Side-chain substitutions in a minibinder for a cyanobacterial phosphatase-like domain

The starting design is a 92-residue minibinder that lays its first two helices against the target, a beta-lactamase hydrolase-like protein phosphatase-like domain-containing protein from Cyanophyceae. All structures and outcomes here are computed, not measured.

Target sequence: MKTIRKINDDLAIAGQLTSDQLPQITQQGFKSVVNLRSPDEEGFLSNEQQEIEALGLYYINVPIKVEGINDEVAAQVLQKIDELSKPALVHCNNSMRSAAIALMHIATHQGVSLGQAFTQAEQLGLFGTNTPKKL

Starting design: NNFSPPPISKEELIDTLARLAALAKQGDPLDRAFIIEPLVHFALKEVRERNGFAFSKEDKQRLIDLLMKDDLEEVAKIVEKRYAEHEKEIGQ

This is the structural model for those sequences.
């Protein structure tokens, strides 16, 4: 999934950014990039940090691994996102980790339940048009 | 007091769990854990904070496992049972 999806004025999500998208990130006004992929994950782009920082943007890598996912890891990711210059772009491989983080971010920053965050995200089109067949 | 958000109803929790399972189905089966586990943890933390009760570690893991295989009927039964137990504990 190549599409960058805005959640609000502060946050957007995406899958793995391609080389031709990196210059566009500055044009779209992003100040920070959060990469949720692990450095040992297949397809991790070791040059991404250098390329993003060359554009004048902040970059952090906050790896999320399946065997390490829990409440405290998610809270730490949200805390690190809160500390970054906004708008921030949160990405992983296929947007799935970024989507989970986005929902939790909506819930915490707006003081709404996770269910209300889901409703808001659906109304904004946060979930892509490239979804698997629903029927 | 004045800042207490309302409790999460069993119907809202069941709906939220169904929606996170539906979101997880948009991805690769290997990636579903990245959606289901943290969002289940977050949803159940909300219940603890707003409603004053927790799901056991065993029930949390069962909910995650059932959501991974889209068994929403059994998810609903677990949620309903826990809510009923709490109502009994507080004398309702």

On binder helix 1, Arg19, Leu20 and Leu23 gather around target Phe118. On helix 2, Phe34 meets the target loop around Val66, while Ile35, Leu39 and Phe42 cover a nonpolar surface that includes target Ala100 and Met104. Binder Glu46 and Arg50 lie beside target Ser113. Substitutions are always in the binder, and each variant is built on and compared with the baseline, the best design so far.

What does p.Arg19Leu do in helix 1?

Prediction: The variant binds far worse. Arginine hydrogen-bonds to target Thr119 and the Gly115 backbone and forms a salt bridge with target Glu122. Leucine keeps only the packing against target Phe118, so the lost polar network probably explains the drop.

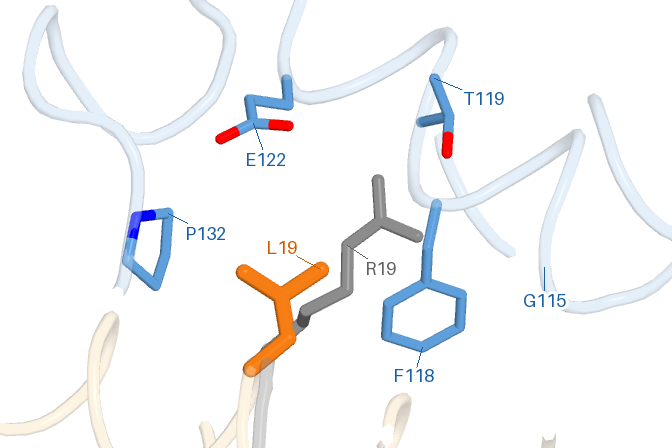
The p.Arg19Leu site, with the old side chain gray, the new one orange and target residues, including Gly115, Phe118, Thr119 and Glu122, blue. The close-ups each come from a single predicted structure, whose polar contacts are dashed; the text follows the consensus of the predictions, so the two can differ.

How do p.Leu23Phe in helix 1 and p.Phe34Ile and p.Ala43Arg in helix 2 fare together?

Prediction: Affinity is lower. Binder Phe23 reaches more of the target and Arg43 rests on target Leu114, but the smaller Ile34 lets go of target Ile64, Lys65 and Ile69. That loss may outweigh the gains, though the effects are not separated.

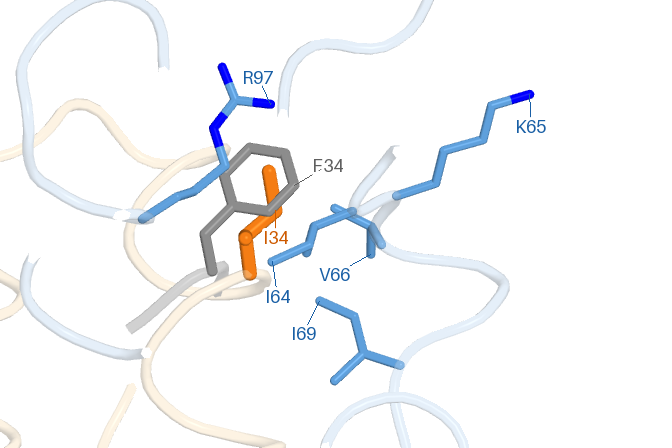
The p.Phe34Ile site beside target Ile64, Lys65, Val66, Ile69 and Arg97.

What follows from p.Leu20Arg, p.Asp28Asn and p.Leu39Phe?

Prediction: Binding is far worse, and the binder cannot be placed reliably. In the baseline, Leu20 touches target Phe118, loop residue Asp28 grazes target Asn94, and Leu39 nestles among target Ala100, Leu103, Met104, Leu114 and Phe118. Added charge or bulk could disrupt this nonpolar patch.

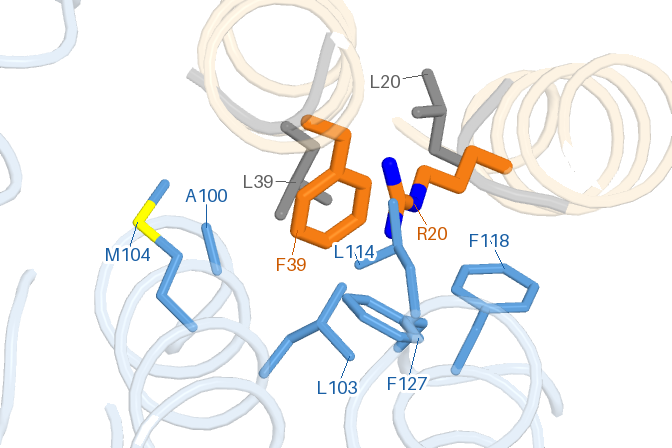
The p.Leu39Phe and p.Leu20Arg sites with target Ala100, Leu103, Met104, Leu114 and Phe118.

What if helix 2 carries p.Phe34Arg, p.Leu39Ala and p.Phe42Tyr?

Prediction: Affinity is much lower, with no dependable bound arrangement to inspect. Three nonpolar interface residues become charged, shorter and more polar, respectively. Poorer packing is plausible, but no single substitution can be blamed.

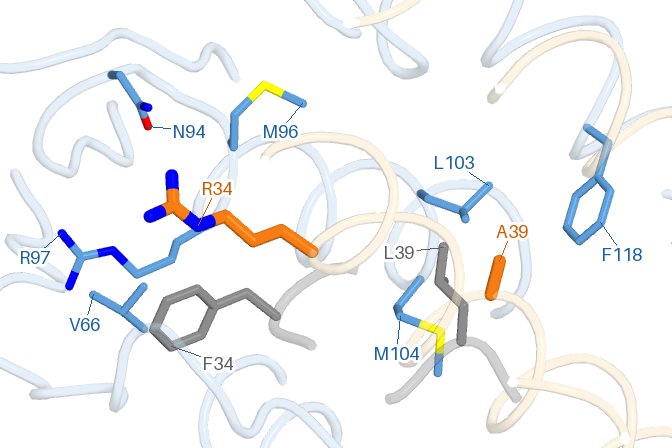
The p.Phe34Arg and p.Leu39Ala sites with target Val66, Arg97, Leu103 and Met104.

How does p.Glu46Gln in helix 2 compare?

Prediction: This variant binds better and becomes the baseline. Glutamate hydrogen-bonds to the backbone of target Leu114, and glutamine also engages that of target Val112. An amide can both donate and accept hydrogen bonds, which likely suits this exposed loop backbone.

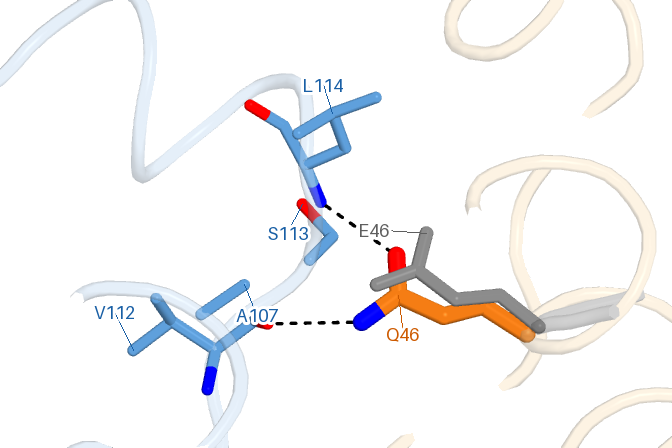
The p.Glu46Gln site beside target Val112, Ser113 and Leu114.

What happens with p.Arg50Gly, farther along helix 2?

Prediction: Binding is worse. In the new baseline, arginine lies against target Ser113 and hydrogen-bonds to the backbone of target Gly111. Glycine makes no lasting contact and may also loosen the helix. Binder Phe3 now meets target Gly111, apparently without compensating.

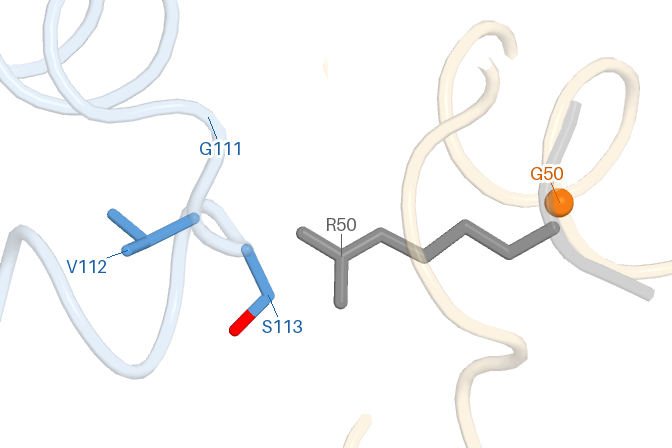
The p.Arg50Gly site beside target Gly111, Val112 and Ser113.

What is the effect of p.Leu20Thr in helix 1?

Prediction: Affinity is about the same, and the baseline stays. Threonine only brushes target Phe118, where leucine packs against it, but binder Thr16 now touches that ring. A large side chain seems dispensable at position 20.

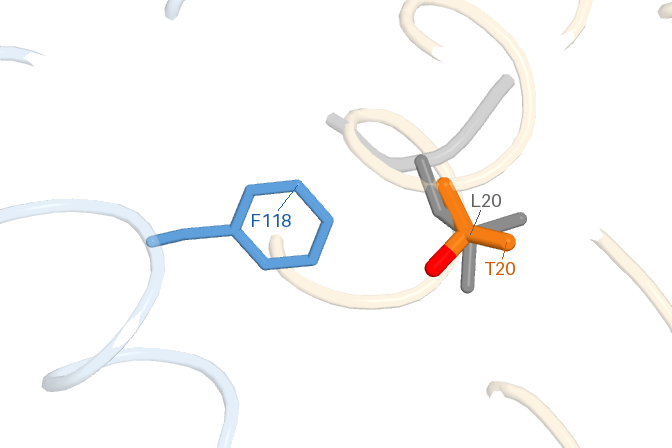
The p.Leu20Thr site beside target Phe118.

How does the design respond to p.Phe42His, p.Leu44Val and p.Leu72Glu?

Prediction: It binds worse. Binder Phe42 covers target Met104, Ala107 and Leu114, whereas the more polar histidine retains only Leu114, a plausible cause. Binder positions 44 in helix 2 and 72 in helix 4 have no stable target contact before or after, but could affect the fold.

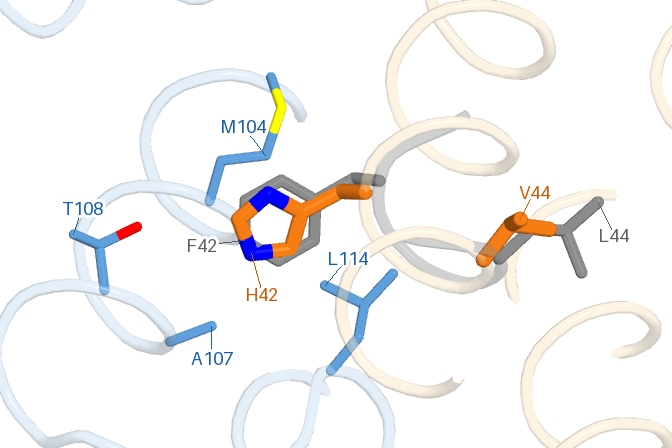
The p.Phe42His and p.Leu44Val sites with target Met104, Ala107, Thr108 and Leu114.

What comes of p.Glu12Ile, p.Asp31Pro and p.Phe34Ile?

Prediction: Affinity is far lower. Binder position 12 loses its hydrogen bond to target Ser113. Proline gives up aspartate's hydrogen bond to target Asn94 and contact with Met96, and may distort helix 2. Binder Ile34 again loses target Ile64, Lys65 and Ile69. These losses may add up.

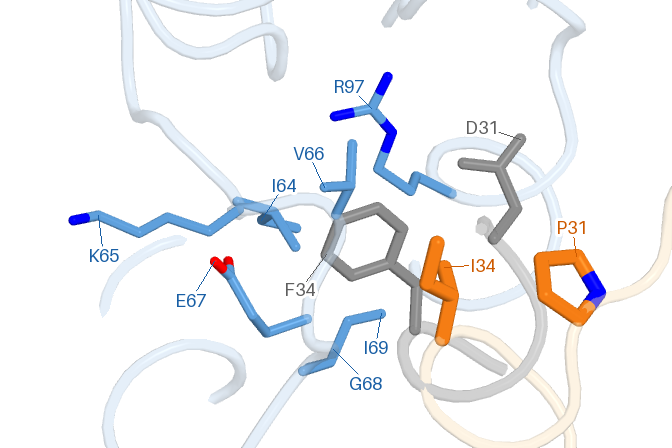
The p.Phe34Ile and p.Asp31Pro sites with target Ile64 through Ile69 and Arg97.

Where do p.Leu20Phe, p.Gln46Ile and p.Arg50Val leave the design?

Prediction: It binds much worse and shifts on the target. Binder Phe20 still meets target Phe118, but Ile46 and Val50 lose hold of the target loop from Gly111 to Leu114. Neither side chain can hydrogen-bond, which probably contributes.

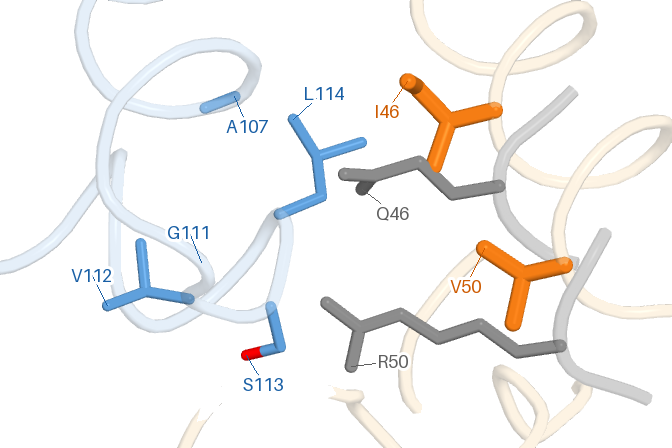
The p.Gln46Ile and p.Arg50Val sites beside target Gly111 through Leu114.

What do p.Glu12Leu, p.Asp28Gln and p.Phe34Tyr do together?

Prediction: Affinity is higher, and all three enter the baseline. Binder Leu12 gives up the hydrogen bond to target Ser113, and Gln28, like aspartate, only grazes target Asn94. Binder Tyr34 keeps an aromatic ring against target Ile64, Lys65, Val66 and Arg97, trading Ile69 for Met96, while binder Glu37 picks up target Ile69. This variant alone cannot assign the credit.

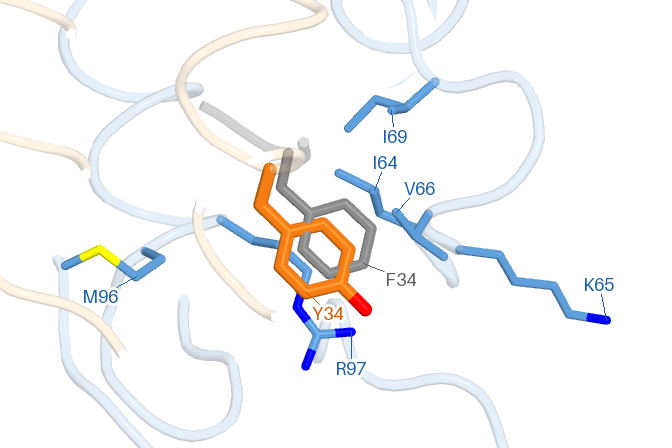
The p.Phe34Tyr site with target Ile64, Lys65, Val66, Ile69, Met96 and Arg97.

What does p.Leu12Glu do alone in helix 1?

Prediction: The variant binds worse, although glutamate restores the hydrogen bond to target Ser113, which leucine hardly reaches. Leucine is therefore favored in this background. The contacts do not explain why, though the cost of partly burying a charge is one possibility.

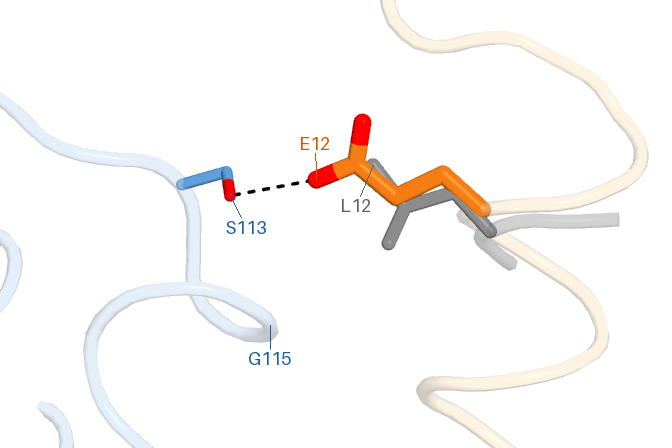
The p.Leu12Glu site beside target Ser113 and Gly115.

How do p.Leu23Val, p.Ala43Thr and p.Arg50Lys compare with the baseline?

Prediction: Affinity is lower. Binder Val23 still meets target Phe118 and Phe127, and Thr43 settles against target Leu114. Binder Lys50 loses arginine's contact with target Ser113 and only skims Gly111. That loss, or a looser fit by the shorter valine, may be responsible.

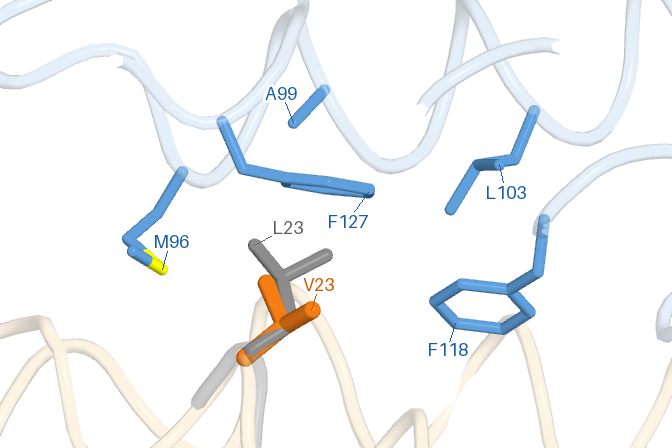
The p.Leu23Val site with target Met96, Leu103, Phe118 and Phe127.

What results from p.Tyr34Phe, p.Gln46Glu and p.Met68Leu?

Prediction: Binding is far worse. Binder Phe34 exchanges target Lys65 and Met96 for Ile69, and binder Glu46 loses the hydrogen bond to target Val112. Position 68 in binder helix 3 stays off the interface. The earlier single substitution at 46 suggests that glutamate explains part of the drop.

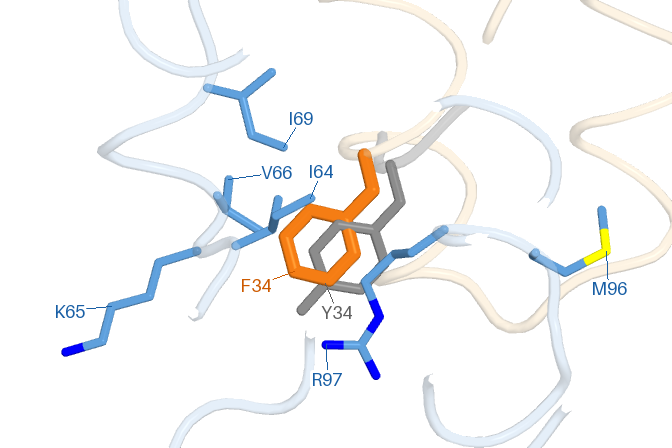
The p.Tyr34Phe site with target Ile64, Lys65, Val66, Ile69, Met96 and Arg97.

What happens with p.Pro5Lys, p.Leu20Thr and p.His41Gly?

Prediction: The variant binds better, and all three are carried forward. Lys5, in a binder loop, reaches target Gly111, which proline does not. Binder Thr20 again eases off target Phe118 as binder Thr16 meets it. In helix 2, Gly41 gives up histidine's packing on target Asn70 and Asp71, and binder Lys60 gains a salt bridge to that aspartate. Removing histidine may make room for this pairing, but its effect is not isolated.

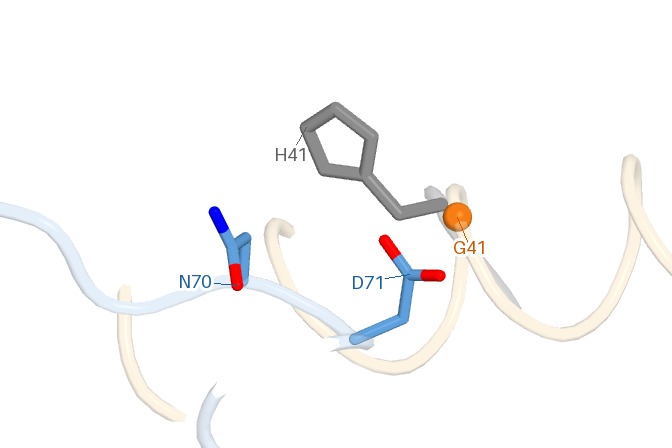
The p.His41Gly site beside target Asn70 and Asp71.

How do p.Leu23Phe, p.Pro38Asn and p.Ala54Lys fare?

Prediction: Affinity is lower. Binder Phe23 gains target Met96 and Ala99 but leaves Phe118. In helix 2, Asn38 touches target Ile64 instead of Ile69, while binder Tyr34 loses target Lys65 and Val66. Binder loop position 54 remains out of steady contact. Disturbed packing along both helices may explain the result.

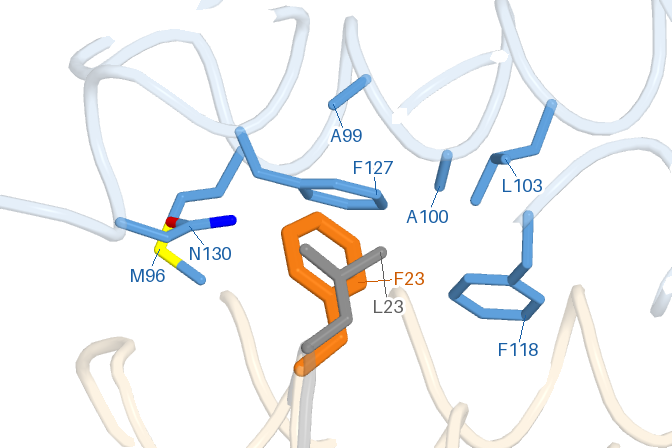
The p.Leu23Phe site with target Met96, Ala99, Phe118 and Phe127.

The best design overall carries p.Pro5Lys, p.Glu12Leu, p.Leu20Thr, p.Asp28Gln, p.Phe34Tyr, p.His41Gly and p.Glu46Gln. It is predicted to bind far better than the start, with a confidently modelled interface.

Final design: NNFSKPPISKELLIDTLARTAALAKQGQPLDRAYIIEPLVGFALKQVRERNGFAFSKEDKQRLIDLLMKDDLEEVAKIVEKRYAEHEKEIGQ

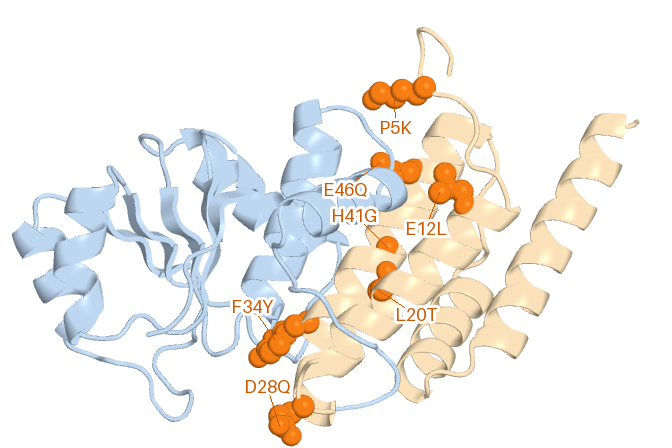
The final complex, with the target pale blue, the binder pale orange and side chains that differ from the start as orange spheres.

Against this target, the predictions favor a nonpolar center bordered by well-placed polar groups. Binder Leu23, Ile35, Leu39 and Phe42 cover the surface around target Ala100, Met104, Leu114 and Phe118, and an aromatic ring at binder position 34, tyrosine in the best design, meets the target Val66 loop. Support for these choices comes from contacts and combined substitutions. Single substitutions give firmer support to binder Arg19 facing target Thr119 and Glu122, binder Gln46 and Arg50 along the target Ser113 loop, and leucine over glutamate at binder position 12.

The predictions tolerate smaller residues at binder positions 20 and 41. They disfavor stripping the polar groups from 19 or 50 and returning a negative charge to 12 or 46. More tentatively, they argue against proline at 31, a nonaromatic residue at 34, resizing the leucines at 23 and 39, and a more polar ring at 42.